The target was the divalent cation tolerance protein, with this sequence: MIVLVETTASSRDEAERIARLCVERGLAACANIDEVRSIYRWQGEMQEETEFRILLKTARESLDALSALIRTNHSYEEPAILALEVCGGSPSFLAWVKENSRGEGG

The starting minibinder was: RRARFDPERVRLAKEAAREYDEAYLGKGISDREIAEKFAEVYKAAEEMDDEGFRAFLEEFRRSQ

Folding the sequences together gives this model.
Amino acid sequence: MIVLVETTASSRDEAERIARLCVERGLAACANIDEVRSIYRWQGEMQEETEFRILLKTARESLDALSALIRTNHSYEEPAILALEVCGGSPSFLAWVKENSRGEGG
Amino acid sequence: RRARFDPERVRLAKEAAREYDEAYLGKGISDREIAEKFAEVYKAAEEMDDEGFRAFLEEFRRSQ
């Protein structure tokens, strides 16, 4: 089974650094990065800012390790890290993701 | 950032995880195994009381 893991960073450089690390360490097969507007309430105040979303594709069995790697290397103290189960997709792509997210980069 | 948390515990957990990474990266332990150790530290930080977490960190660092 494949999962999508999403997190956000405050700058494109950090988003790229985290994404590159996750792929280099073999805990995600690939990552997509895009610019987003984040709107949320924090400590009673509305926040609106530009952030950079990282969407990582990985095997379900690598989810906990991937999440911990992101958390360890993220500048936010408690980054948002969410996982979504993938219910299907092209078989060759799903197999490729599984093969490239086994944690064998190092 | 969007949820309540104990920032001091999280900071200490991240420090311990980074120390472990520096100690073991490239030394025959897989990247998965290293990251799984990070997960152990975060679980301890979230589940243990202050004295338990401190003892966990001492043992975690000693076992390196």

Every structure and binding effect described here was predicted by computation, and none was measured.

Let's begin with E46K. Glu46, in the binder's second helix, formed a salt bridge with the target's Arg71. The mutation was predicted to be strongly deleterious, and the binder could no longer be placed with confidence. Most likely, reversing the charge turned an attraction to Arg71 into a repulsion.

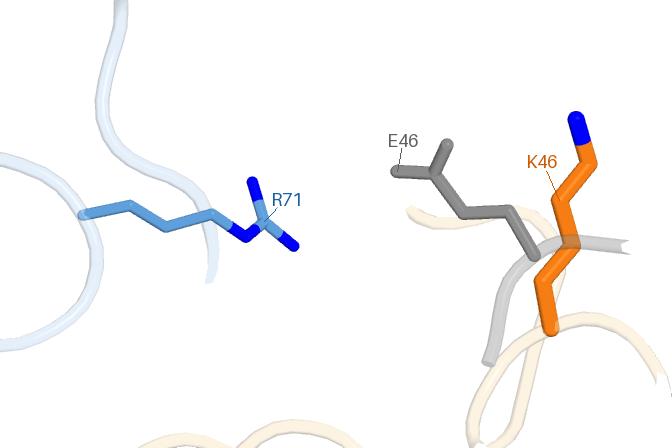
E46K beside target Arg71, with the old side chain in gray, the new one in orange and the target in blue. The close-ups each come from a single predicted structure, whose polar contacts are dashed; the discussion ignores those that don't recur across predictions.

Round two tried F38H/Y42I on the same helix. Phe38 lay against the target's Ala68, Leu69 and Thr72, while Tyr42 touched target Ala68 and Arg71 and hydrogen-bonded to Thr72. This was a far poorer predicted binder, with no reliable pose. Histidine is more polar than phenylalanine and isoleucine lacks tyrosine's hydroxyl, so either could have done the damage.

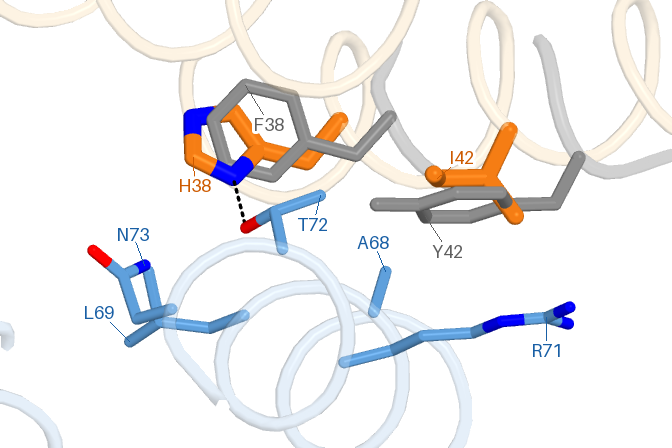
F38H/Y42I with target Ala68, Leu69, Arg71, Thr72 and Asn73.

Round three, still on the starting design, was D31K. Asp31, at the beginning of the second helix, rested against the target's Arg25 and formed a salt bridge with it. The modelled interface improved, and this became the running best. Lys31 still touched Arg25, but also met target Gly105, and its backbone hydrogen-bonded to those of Gly103 and Gly105. Binder Ser30 picked up target Glu104, while binder Val10 and Arg11 lost contacts with target Glu78 and Glu77, respectively. Apparently, holding the target's C-terminal tail was worth more than the salt bridge.

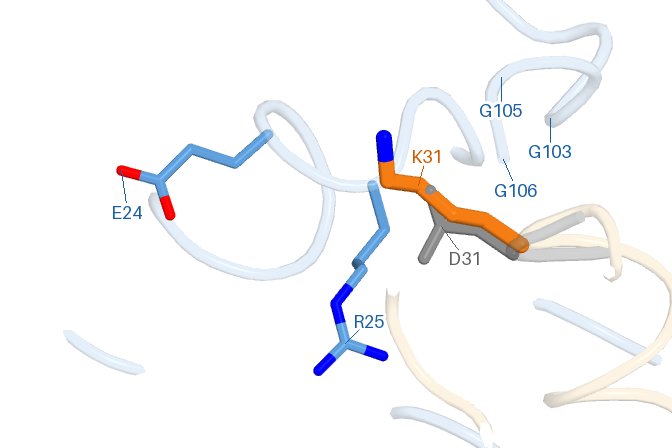
D31K with target Glu24, Arg25, Gly103, Gly105 and Gly106.

From there, round four tried K31Q/Y42Q, replacing the lysine beside that tail and the tyrosine bonded to target Thr72. Predicted affinity was much lower, and no trustworthy pose emerged. We might suspect the loss of Tyr42, which round two shared, but neither round changed it alone.

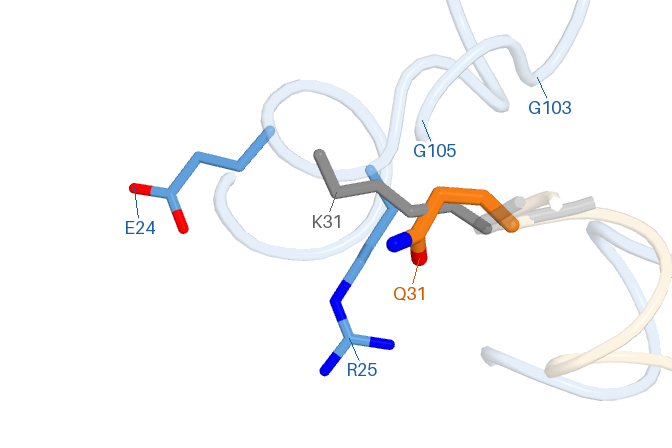
K31Q with target Glu24, Arg25, Gly103 and Gly105.

Round five made one mutation, F38R, at the ring covering the target's Ala68, Leu69 and Thr72. The variant was predicted to bind far more weakly, and its position on the target became uncertain. That patch is largely nonpolar, and it probably offered nothing to repay the cost of burying a charge.

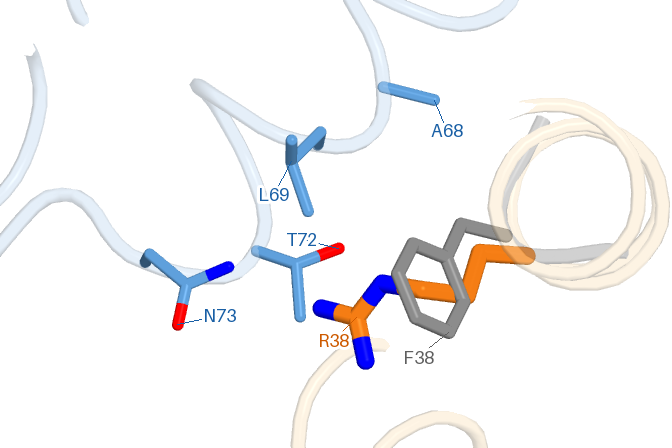
F38R laid onto the earlier design's pose, with target Ala68, Leu69, Thr72 and Asn73.

In round six came R11H/A35V. Arg11, in the first helix, only grazed target Glu77, while Ala35, in the second, sat against target Ala65. The pair was predicted to be strongly deleterious, leaving no dependable pose to inspect. Ala35 had the closer contact, which made valine the likelier cause, though this round could not separate the two.

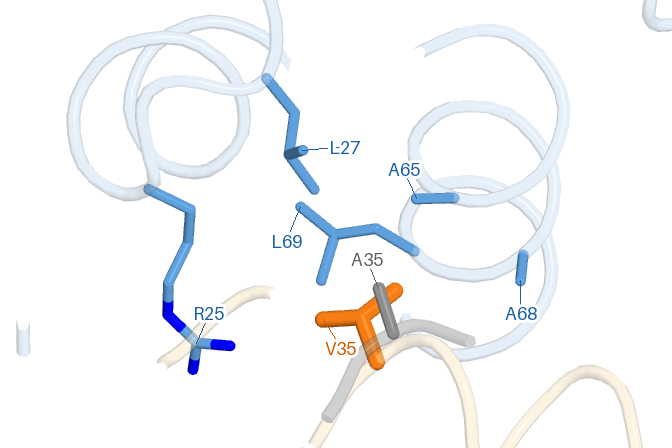
A35V with target Arg25, Leu27, Ala65, Ala68 and Leu69.

Round seven, R11M/R18K, changed two first-helix arginines that brushed the target's Glu77 and Thr72, respectively. The modelled interface deteriorated. Met11 found no lasting contact, whereas Lys18 leaned on target Thr72 and hydrogen-bonded to Asn73. Farther away, binder Ser30 and Lys31 lost their packing against target Glu104 and Gly105, so a looser hold on the tail may have outweighed the local gain.

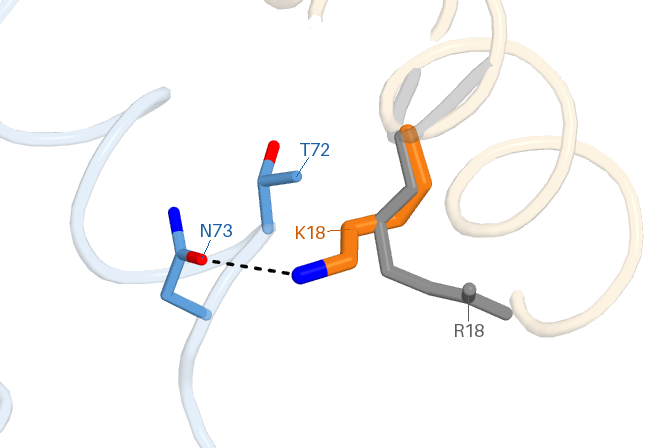
R18K with target Thr72 and Asn73.

Round eight took A35V by itself, replacing the alanine that faced target Ala65. It was a much poorer predicted binder than the running best, and could not be placed reliably. So valine alone was enough to account for round six. Where helices approach closely, there may simply be no room for a branched side chain.

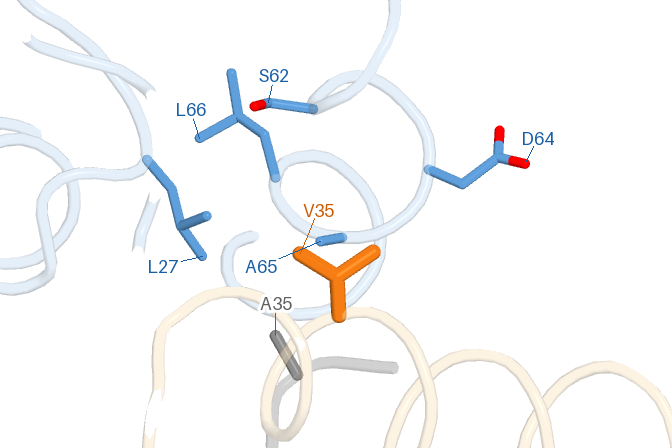
A35V laid onto the earlier design's pose, with target Leu27, Ser62, Asp64, Ala65 and Leu66.

Round nine was K31N. The lysine touched the target's Arg25 and Gly105 and made backbone hydrogen bonds to Gly103 and Gly105. Predicted affinity was higher, and Asn31 was carried forward in the running best. It kept those backbone bonds and the contact with Arg25, and added hydrogen bonds to the backbones of Arg25 and Gly105. A short, neutral amide seemed well suited to tying the target's helix and tail together.

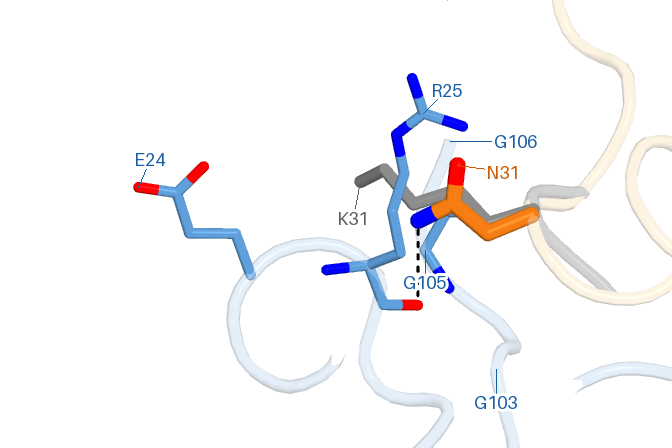
K31N with target Glu24, Arg25, Gly103, Gly105 and Gly106.

Round ten moved next door with R32W. Binder Arg32 hydrogen-bonded to the target's Ser62 and to the backbones of Glu61, Arg102 and Gly103, and lay against Ser62 and Gly103. The variant was predicted to bind more weakly. Trp32 made contact with target Leu27, Glu61, Ser62 and Arg102, but formed none of those hydrogen bonds. Binder Asn31 also lost its backbone pairing with the tail, and Ser30 let go of target Glu104. Bulk, it seemed, could not replace a polar network.

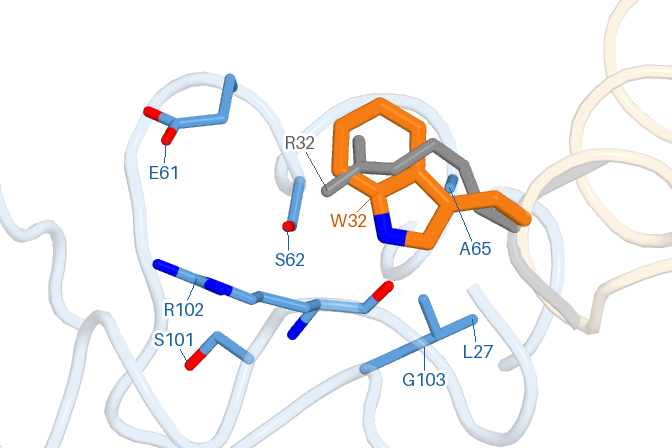
R32W with target Leu27, Glu61, Ser62, Ala65 and Ser101 through Gly103.

Round eleven combined D21Q/F38V. Asp21, in the first helix, had a salt bridge to target Arg25, and Phe38 covered target Ala68, Leu69 and Thr72. Predicted affinity was lower. Gln21 traded the salt bridge for a hydrogen bond to target Asn73, and Val38 scarcely reached the patch. Binder Arg18 shifted from target Asn73 to Thr72, and binder Arg32 gained contact with target Leu27 and Glu61. Presumably these gains did not offset the missing charge, the thinner packing, or both.

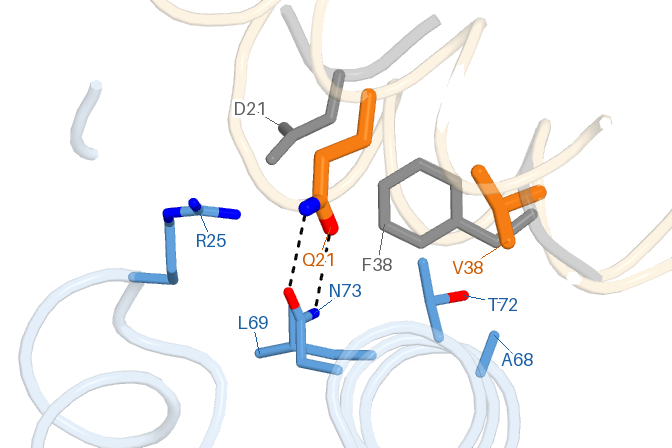
D21Q/F38V with target Arg25, Ala68, Leu69, Thr72 and Asn73.

Round twelve brought S30V/N31R. Ser30, in the loop between the binder's helices, touched target Glu104, and Asn31 linked target Arg25 to the tail. The modelled interface deteriorated sharply, with no convincing pose left. A long arginine might have disrupted that link, or valine might have strained the loop. Positive charge alone was a weak explanation, since lysine had been accommodated at position 31.

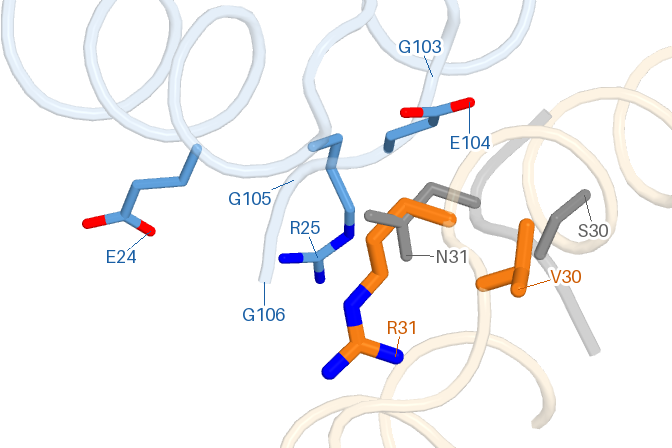
S30V/N31R with target Glu24, Arg25 and Gly103 through Gly106.

Round thirteen tried R32N, at the arginine that reached the target's Glu61, Ser62, Arg102 and Gly103. This was a far poorer predicted binder, and its placement was unresolved. Asparagine can make hydrogen bonds, but it was probably too short to span those partners.

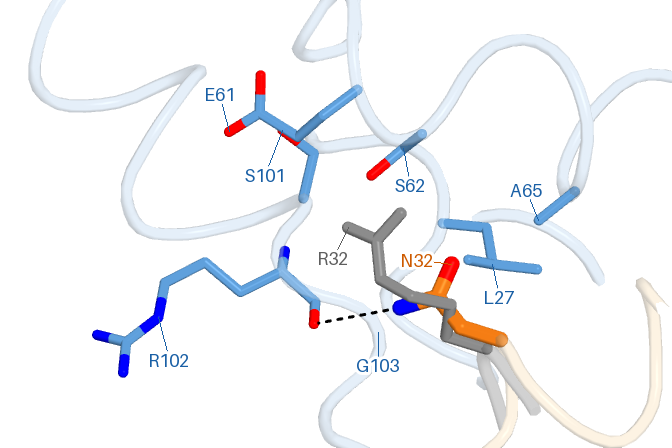
R32N with target Leu27, Glu61, Ser62, Ala65 and Ser101 through Gly103.

In round fourteen, I29F replaced a binder loop residue that only skimmed target Gly105 and Gly106. The mutation was predicted to be deleterious. Phe29 skimmed the same glycines, so the contacts did not explain the result.

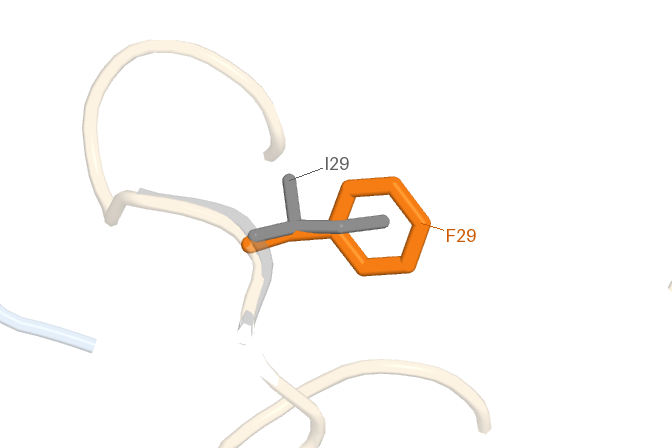
I29F, with no target residue near enough to be drawn.

Round fifteen applied E36L/F38M to the running best, still the Asn31 design. On the second helix, Glu36 hardly met target Ala65, and Phe38 lay over target Ala68, Leu69 and Thr72. The variant was predicted to bind more tightly, and both mutations were kept. Leu36 settled against target Asp64 and Ala65, while Met38 covered the same patch as the ring had. Binder Arg32 gained packing with target Arg102 but lost its packing with Ser62 and its bond to Glu61, and binder Arg18 lost its bond to target Asn73. Broader nonpolar contact was a plausible reason for the gain, though neither mutation was tested alone.

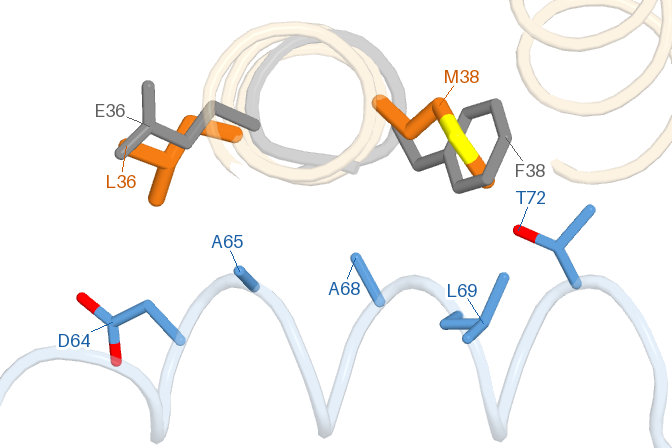
E36L/F38M with target Asp64, Ala65, Ala68, Leu69 and Thr72.

Round sixteen shortened two side chains with A35G/E46D. Ala35 sat against target Ala65, and Glu46 paired with target Arg71. The combination was predicted to be beneficial and became the running best. Gly35 lightly touched target Asp64, Ala65 and Ala68, and Asp46 preserved the salt bridge. Binder Ala39 now reached target Asp64, and binder Arg32 rested against target Glu61. Perhaps the smaller residues let the helix settle closer, but we cannot credit either one separately.

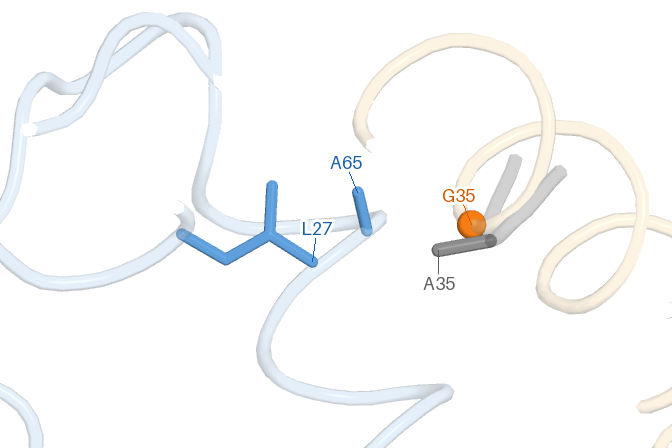
A35G with target Leu27 and Ala65.

That design, carrying D31N/A35G/E36L/F38M/E46D, was the best overall. It was a far better predicted binder than the start, and its interface was modelled with confidence.

Its sequence was: RRARFDPERVRLAKEAAREYDEAYLGKGISNREIGLKMAEVYKAADEMDDEGFRAFLEEFRRSQ

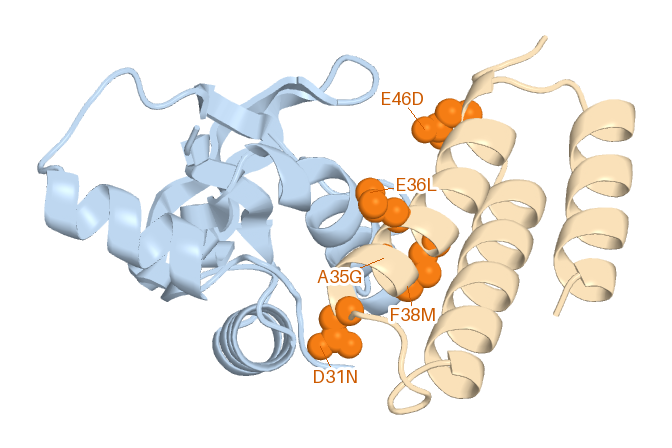
The whole final complex, with the target in pale blue, the binder in pale orange and the side chains that differ from the start as orange spheres.

So what did this target want from a binder? The predictions favored a second helix with polar ends and a close-fitting, nonpolar middle. At one end, binder Asn31 and Arg32 held the target's tail and linked it to target Arg25 and Ser62, which called for a short amide followed by a long hydrogen-bond donor. In the middle, the preference was for glycine or alanine at binder position 35 and sizeable nonpolar side chains at 36 and 38, over the target's Ala65, Ala68 and Leu69. At the other end, the favored designs kept Tyr42 on target Thr72 and an acid at 46 opposite target Arg71. They also kept the first helix's support, including Asp21 against target Arg25 and Arg18 against target Thr72.

As for what to avoid, single mutations spoke against a positive charge at binder position 38 or 46, valine at 35, tryptophan or asparagine at 32, and phenylalanine at 29. Replacing Tyr42, Asp21 or Arg18 also went with weaker predicted binding, though only ever alongside a second mutation.